The starting design was a 66-residue helical minibinder that laid its first two helices against a helix and neighbouring loops of the chemotaxis protein CheY from Alienimonas.

Target sequence: MGVLLGDPVLRAVTVRRLELLGYTVTPLPDDPAAAPVVAADAAVDGVLIDLDLPDGAGLRIVERLASEDATAGLPVLGLAADTPQGLVEEAYAAGVADFLIHPYDPLVLESKVARLLKSAIGP

Starting binder sequence: SQYDLAAVVAETIKRVRASKEPRDLEWIVEALIEMLEEKREAGEITEEEEALLKEILEVREEYFNN

Folding the sequences together gives this model.
């Protein structure tokens, strides 16, 4: 799992939870040019992207992952404090497959990640 | 995946005390307590982390058990 979270508290707990579930976690850089390279080099099977990063940086990284051949098939779970309709529409258009609203239930994180990775590139 | 656990715990305590909905942070508080207790059990806990463990346990009692 590739992970990009801006909040250090939420990042520490989310990474810990993913590791306890047996996932290998690869931190992604907050840089659209570097994030696809890191994700591809680590051979991540899905990504969790913070959509609350300043200046829409999270959506730009989602868009960049979708545009690069090496990462275009990676399923993306978006993390946000709130999902106003405009954000949801932009995120789905950029290639986000599902959302996780924080504060979140750890069981919802587990369920959404498992579903994300099972249906990554479905027919 | 490396993080400064002491800084994360200190910030979480601050957020709970300032929050209008502290229950939304309860699972984070429990996770951090577990992480600190694992370090103590392994003999790896620092003096700073031990003080923060004491403080976050008090926060849990004040906000979530009463």
């Amino acid at each position: 799992m590739g992970v990009l979270l801006g909040d250090p508290v939420l990042r520490a707990v989310t990474v810990r939870r993913l590791e306890l579930l047996g996932y290998t976690v690869t931190p992604l850089p907050d840089d659209p040019a570097a994030a696809p390279v890191v994700a591809a080099d680590a051979a991540v099977d899905g990504v969790l992207i913070d959509l609350d990063l300043p200046d829409g940086a999270g959506l730009r990284i989602v868009e960049r992952l979708a545009s690069e051949d090496a990462t275009a098939g990676l399923p993306v779970l978006g993390l946000a404090a709130d999902t106003p309709q405009g954000l949801v529409e932009e995120a789905y258009a950029a290639g986000v497959a599902d959302f996780l609203i924080h504060p979140y239930d750890p069981l919802v994180l587990e369920s959404k990640v498992a579903r994300l990775l099972k249906s990554a590139i479905g027919p | 995946s490396q993080y400064d656990l002491a800084a994360v715990v200190a910030e979480t305590i601050k957020r709970v005390r300032a929050s209008k909905e502290p229950r939304d942070l309860e699972w984070i508080v429990e996770a951090l307590i577990e992480m600190l207790e694992e370090k103590r059990e392994a003999g790896e806990i620092t003096e700073e982390e031990e003080a923060l463990l004491k403080e976050i346990l008090e926060v849990r009692e004040e906000y979530f058990n009463n």

From the binder's first helix, Val8, Glu11 and Arg15 gathered around target Val9, and Arg15 paired with target Asp7. From the second, Trp27, Ile28, Ala31 and Leu32 surrounded target Val13, while Met35 and Glu38 met target Arg16. All structures and binding effects here were computed, not measured, and may be mistaken. Each round was compared with the reference, the best design up to that point.

Under E11R, the first edit, predicted affinity fell sharply. Binder Glu11 had rested against target Val9, and with arginine no reliable complex emerged. That contact alone did not explain the loss, though repulsion from binder Arg15, one turn away, may have contributed.

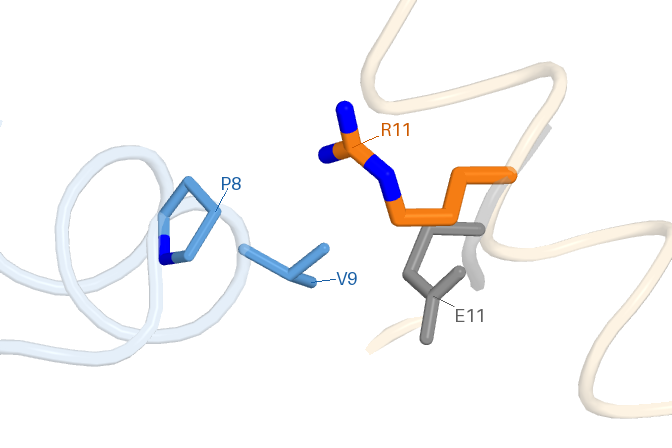
E11R beside target Pro8 and Val9, with the old side chain gray, the new one orange and target residues blue. These views use one predicted model apiece and draw its polar contacts as dashes; the text goes by what most predictions agree on, which may be fewer bonds.

Y3R+I28V+A31G+E38D was predicted to make the binder less potent than the reference. Binder Arg3 gave up the tyrosine's contact with target Ala12, and Gly31 lost target Val13. Val28 still reached that valine and Asp38 kept the salt bridge to target Arg16, so lost nonpolar packing was a plausible cause.

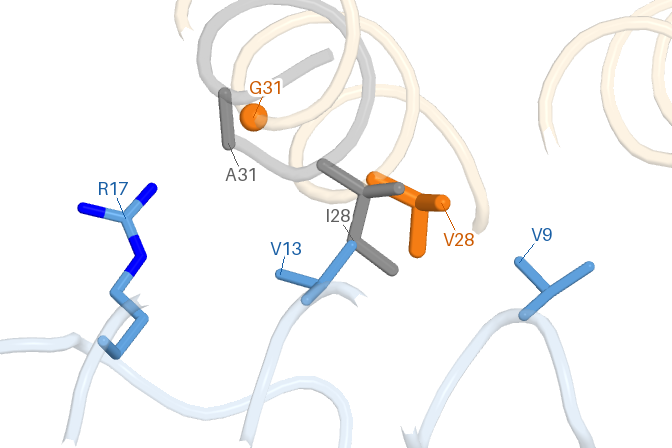
I28V and A31G with target Val9, Val13 and Arg17.

W27M+I28Y+L32Y+E38Q appeared to impair modelled binding. Binder Trp27 had spanned target Val13, Tyr104 and Pro106 and hydrogen-bonded to the Tyr104 backbone; methionine kept only the packing against Tyr104. Gln38 reduced the salt bridge with target Arg16 to a hydrogen bond. Both new tyrosines gained contacts around target Val9, evidently without compensating.

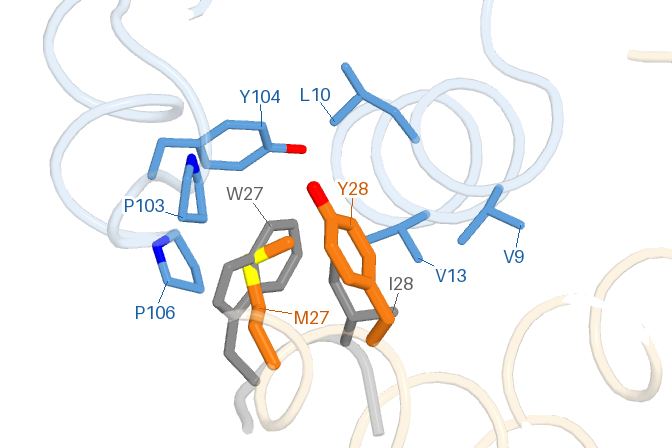
W27M and I28Y with target Val9, Val13, Tyr104 and Pro106.

Following T12V+D24I+W27Y+E38Y, the complex was predicted to be far less stable, and its geometry became uncertain. The binder had surrendered both the Trp27 indole and the Glu38 charge facing target Arg16, although no single edit could be blamed.

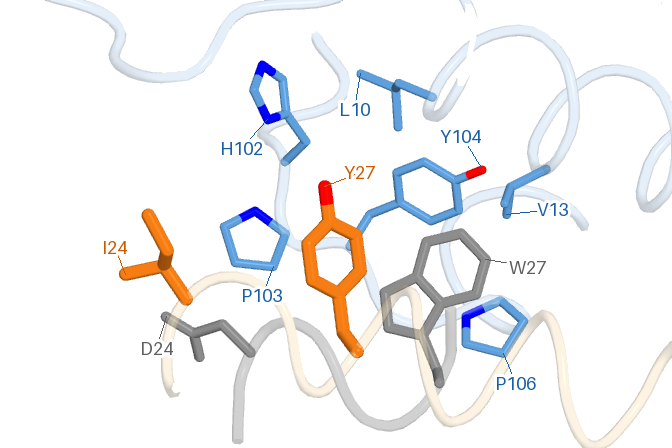
W27Y and D24I with target Val13, Pro103 and Tyr104.

Under V8P+E11K+D24E+I28F, computed affinity dropped steeply. The binder shifted: position 8 lost target Pro8, position 24 left target Pro103, and Arg15 slipped off target Val9. Proline, lacking a backbone hydrogen-bond donor, may have disturbed the first helix, while the bulkier Phe28 lay against target Val9 and Leu10 instead of Val13.

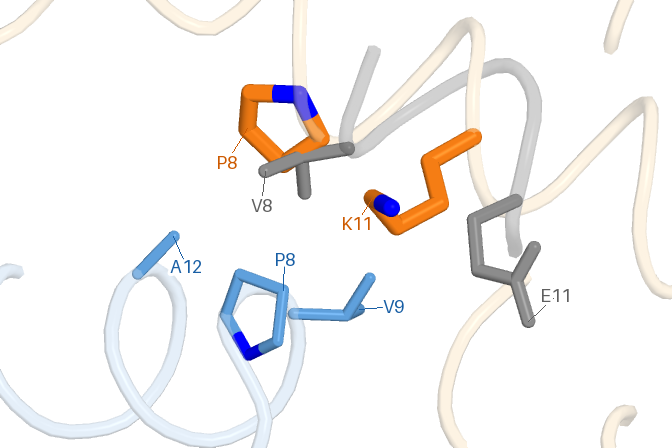
V8P and E11K with target Pro8, Val9 and Ala12.

R15N was expected to render the binder much less potent. Binder Arg15 had combined a salt bridge to target Asp7 with packing against target Val9, and without it no convincing placement was found. Short, neutral asparagine could probably fill neither role.

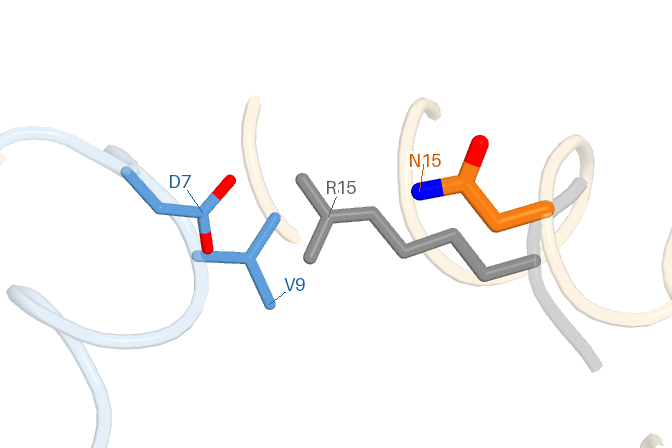
R15N with target Asp7 and Val9.

I28Q+M35I+E38D+L57I appeared to weaken predicted binding. In a shifted arrangement, binder Ile35 added contact with target Val13, and Asp38 reached target Leu20 while still pairing with Arg16. However, Gln28 left target Val13, and binder Arg15 lost both its partners, which may have outweighed the gains. Position 57 remained outside the interface.

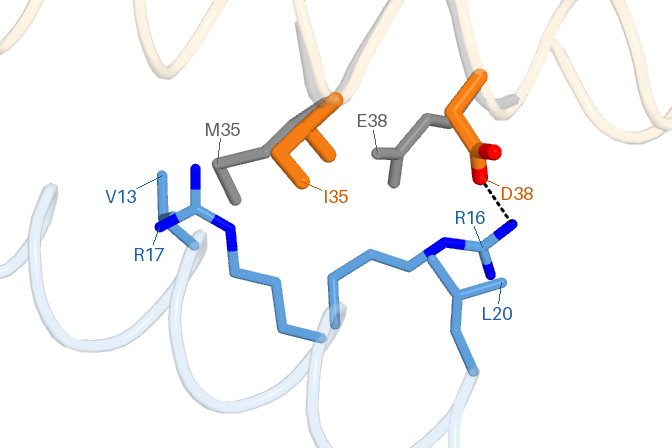
M35I and E38D with target Val13, Arg16 and Leu20, the old binder superimposed on the new pose.

Following Y3I+V8D+D24Y+L32I, the modelled complex was much less stable and had no dependable arrangement. Binder Val8 had fitted against target Pro8, Val9 and Ala12, a nonpolar patch ill suited to aspartate, but this round could not separate that edit from the others.

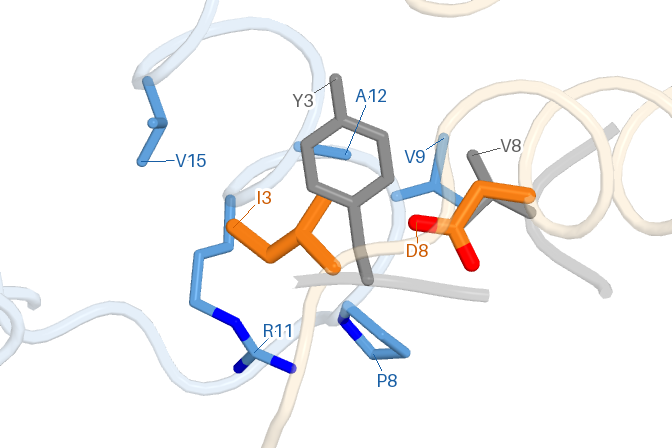
V8D and Y3I with target Pro8, Val9 and Ala12.

Under S1A+Y3M+A31G+M35L, predicted affinity went down greatly, and the binder could not be placed with confidence. Its Ser1 had only grazed the target, whereas Tyr3, Ala31 and Met35 had covered target Ala12, Val13 and Arg16, respectively. Disturbing these supports together may have loosened the fit along the target helix.

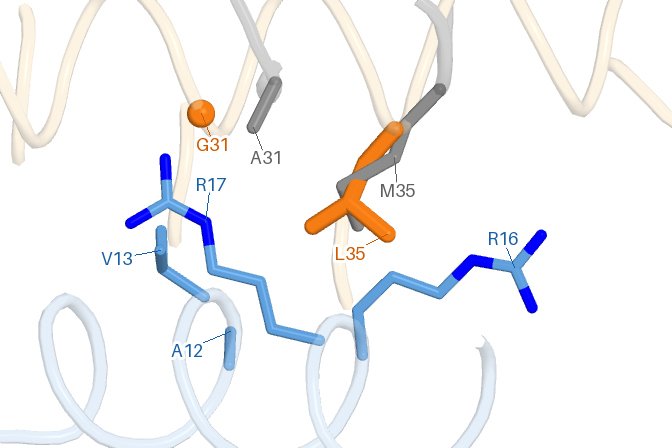
M35L and A31G with target Ala12, Val13 and Arg16.

R15E was predicted to leave the binder far less potent, with no trustworthy docking. The edit put a negative charge where arginine had paired with target Asp7. Since neutral asparagine had also fared badly, loss of the arginine probably mattered apart from any added repulsion.

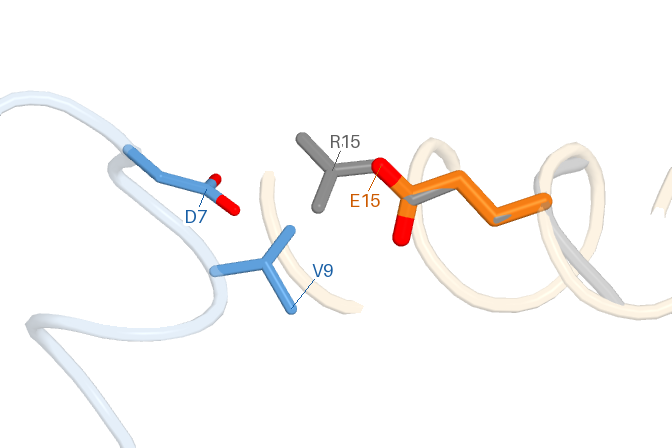
R15E with target Asp7 and Val9, the variant superimposed on the earlier pose.

A31D appeared to improve predicted binding. Binder Asp31 kept alanine's contact with target Val13 and added a salt bridge to target Arg17. Nearby, binder Trp27 gained target Leu10 and Pro103 while losing Pro106 and the hydrogen bond to Tyr104. A short acid seemed to suit this border between nonpolar and basic surface, and the variant became the reference.

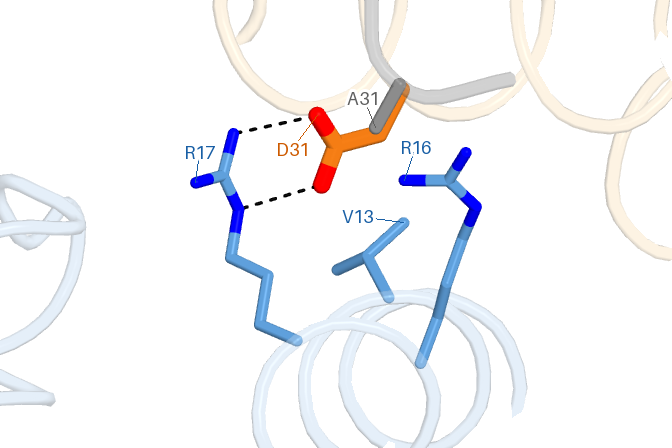
A31D with target Val13, Arg16 and Arg17.

Following Y3M+D31Y+L32K+E34Q, the complex was computed to be far less stable than the new reference, and its structure was unresolved. The edits removed the acids pairing binder Asp31 with target Arg17 and binder Glu34 with target Arg16. They also put a charge where Leu32 had covered target Val13. Any of these changes could have been costly.

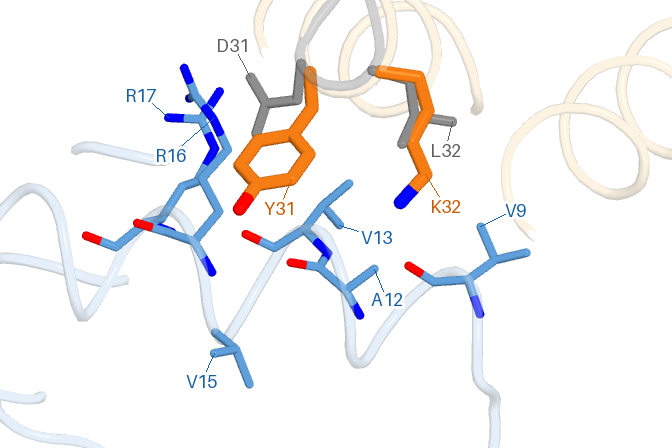
D31Y and L32K with target Val13, Arg16 and Arg17, the variant superimposed on the earlier pose.

Under D24L, predicted affinity held about steady. Binder Asp24 only brushed target Pro103 in the reference, and leucine settled against that ring. This peripheral contact seemed to add little, and the edit was not kept.

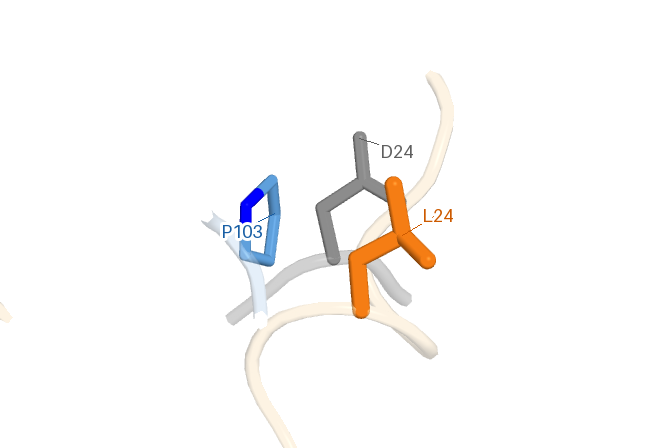
D24L with target Pro103.

V8D, now alone, was expected to make the binder much less potent. Binder Val8 had lain against target Val9 and Ala12, and aspartate yielded no credible complex. The likely reason was the cost of stripping water from a carboxylate against side chains that offered it no polar partner.

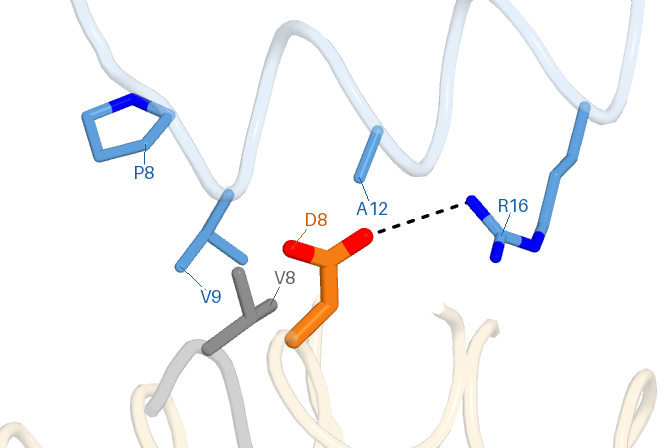
V8D with target Pro8, Val9 and Ala12.

Q2M+A7E+E48K+N66Q appeared to strengthen modelled binding. Binder Gln2 had scarcely reached target Arg11, but Met2 nestled among target Val3, Arg11, Val15, Val25 and Pro27 and made a backbone hydrogen bond to Arg11. The other edited residues made no lasting target contact, so the flexible, nonpolar methionine was the likeliest contributor, though it was never tested alone. All four edits entered the reference.

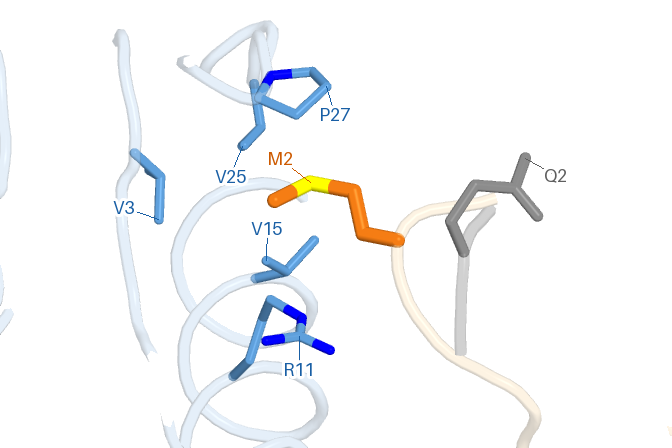
Q2M with target Val3, Arg11, Val15, Val25 and Pro27.

Following E11A+R15W+D31N+M35R, the predicted complex was far less stable and lacked a well-defined geometry. The binder lost the charges that had paired with target Asp7 and Arg17, and Arg35 introduced a positive charge where methionine had lain against target Arg16. Charge matching probably suffered on both helices, and the reference stood.

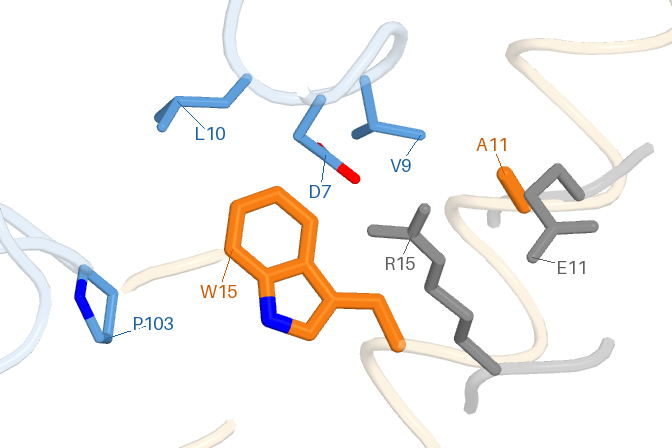
R15W and E11A with target Asp7 and Val9.

The best design overall carried Q2M+A7E+A31D+E48K+N66Q. It was predicted to bind far better than the starting design, with a confidently modelled interface.

Final binder sequence: SMYDLAEVVAETIKRVRASKEPRDLEWIVEDLIEMLEEKREAGEITEKEEALLKEILEVREEYFNQ

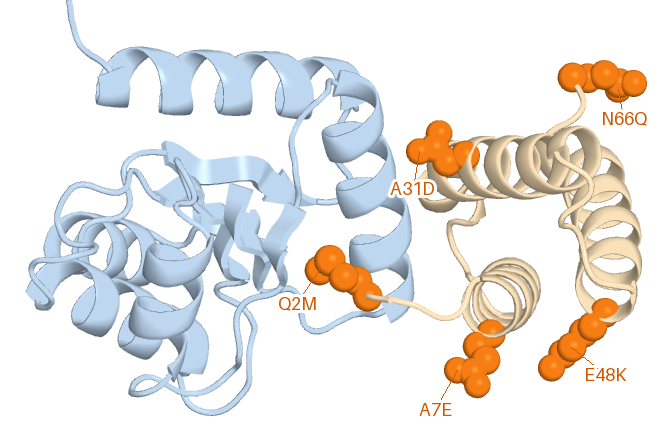
The whole final complex, with the target pale blue, the binder pale orange and side chains that differ from the start as orange spheres.

The predictions favored a nonpolar centre flanked by matched charges. Binder Val8, Trp27, Ile28 and Leu32 covered the ridge formed by target Val9, Ala12 and Val13. On one side, target Asp7 called for arginine at binder position 15. On the other, target Arg17 favored aspartate at position 31, while target Arg16 was met by binder Glu34, Met35 and Glu38. Methionine at binder position 2, beside Tyr3, probably helped by extending the interface onto a second nonpolar patch.

The clearest things to avoid, each seen in single edits, were an acid at binder position 8, arginine in place of Glu11, and the loss of Arg15. Replacing binder Tyr3 or Trp27, or putting glycine at position 31, was also disfavored, though only in combination with other edits. Extra packing at position 24 brought no clear predicted benefit.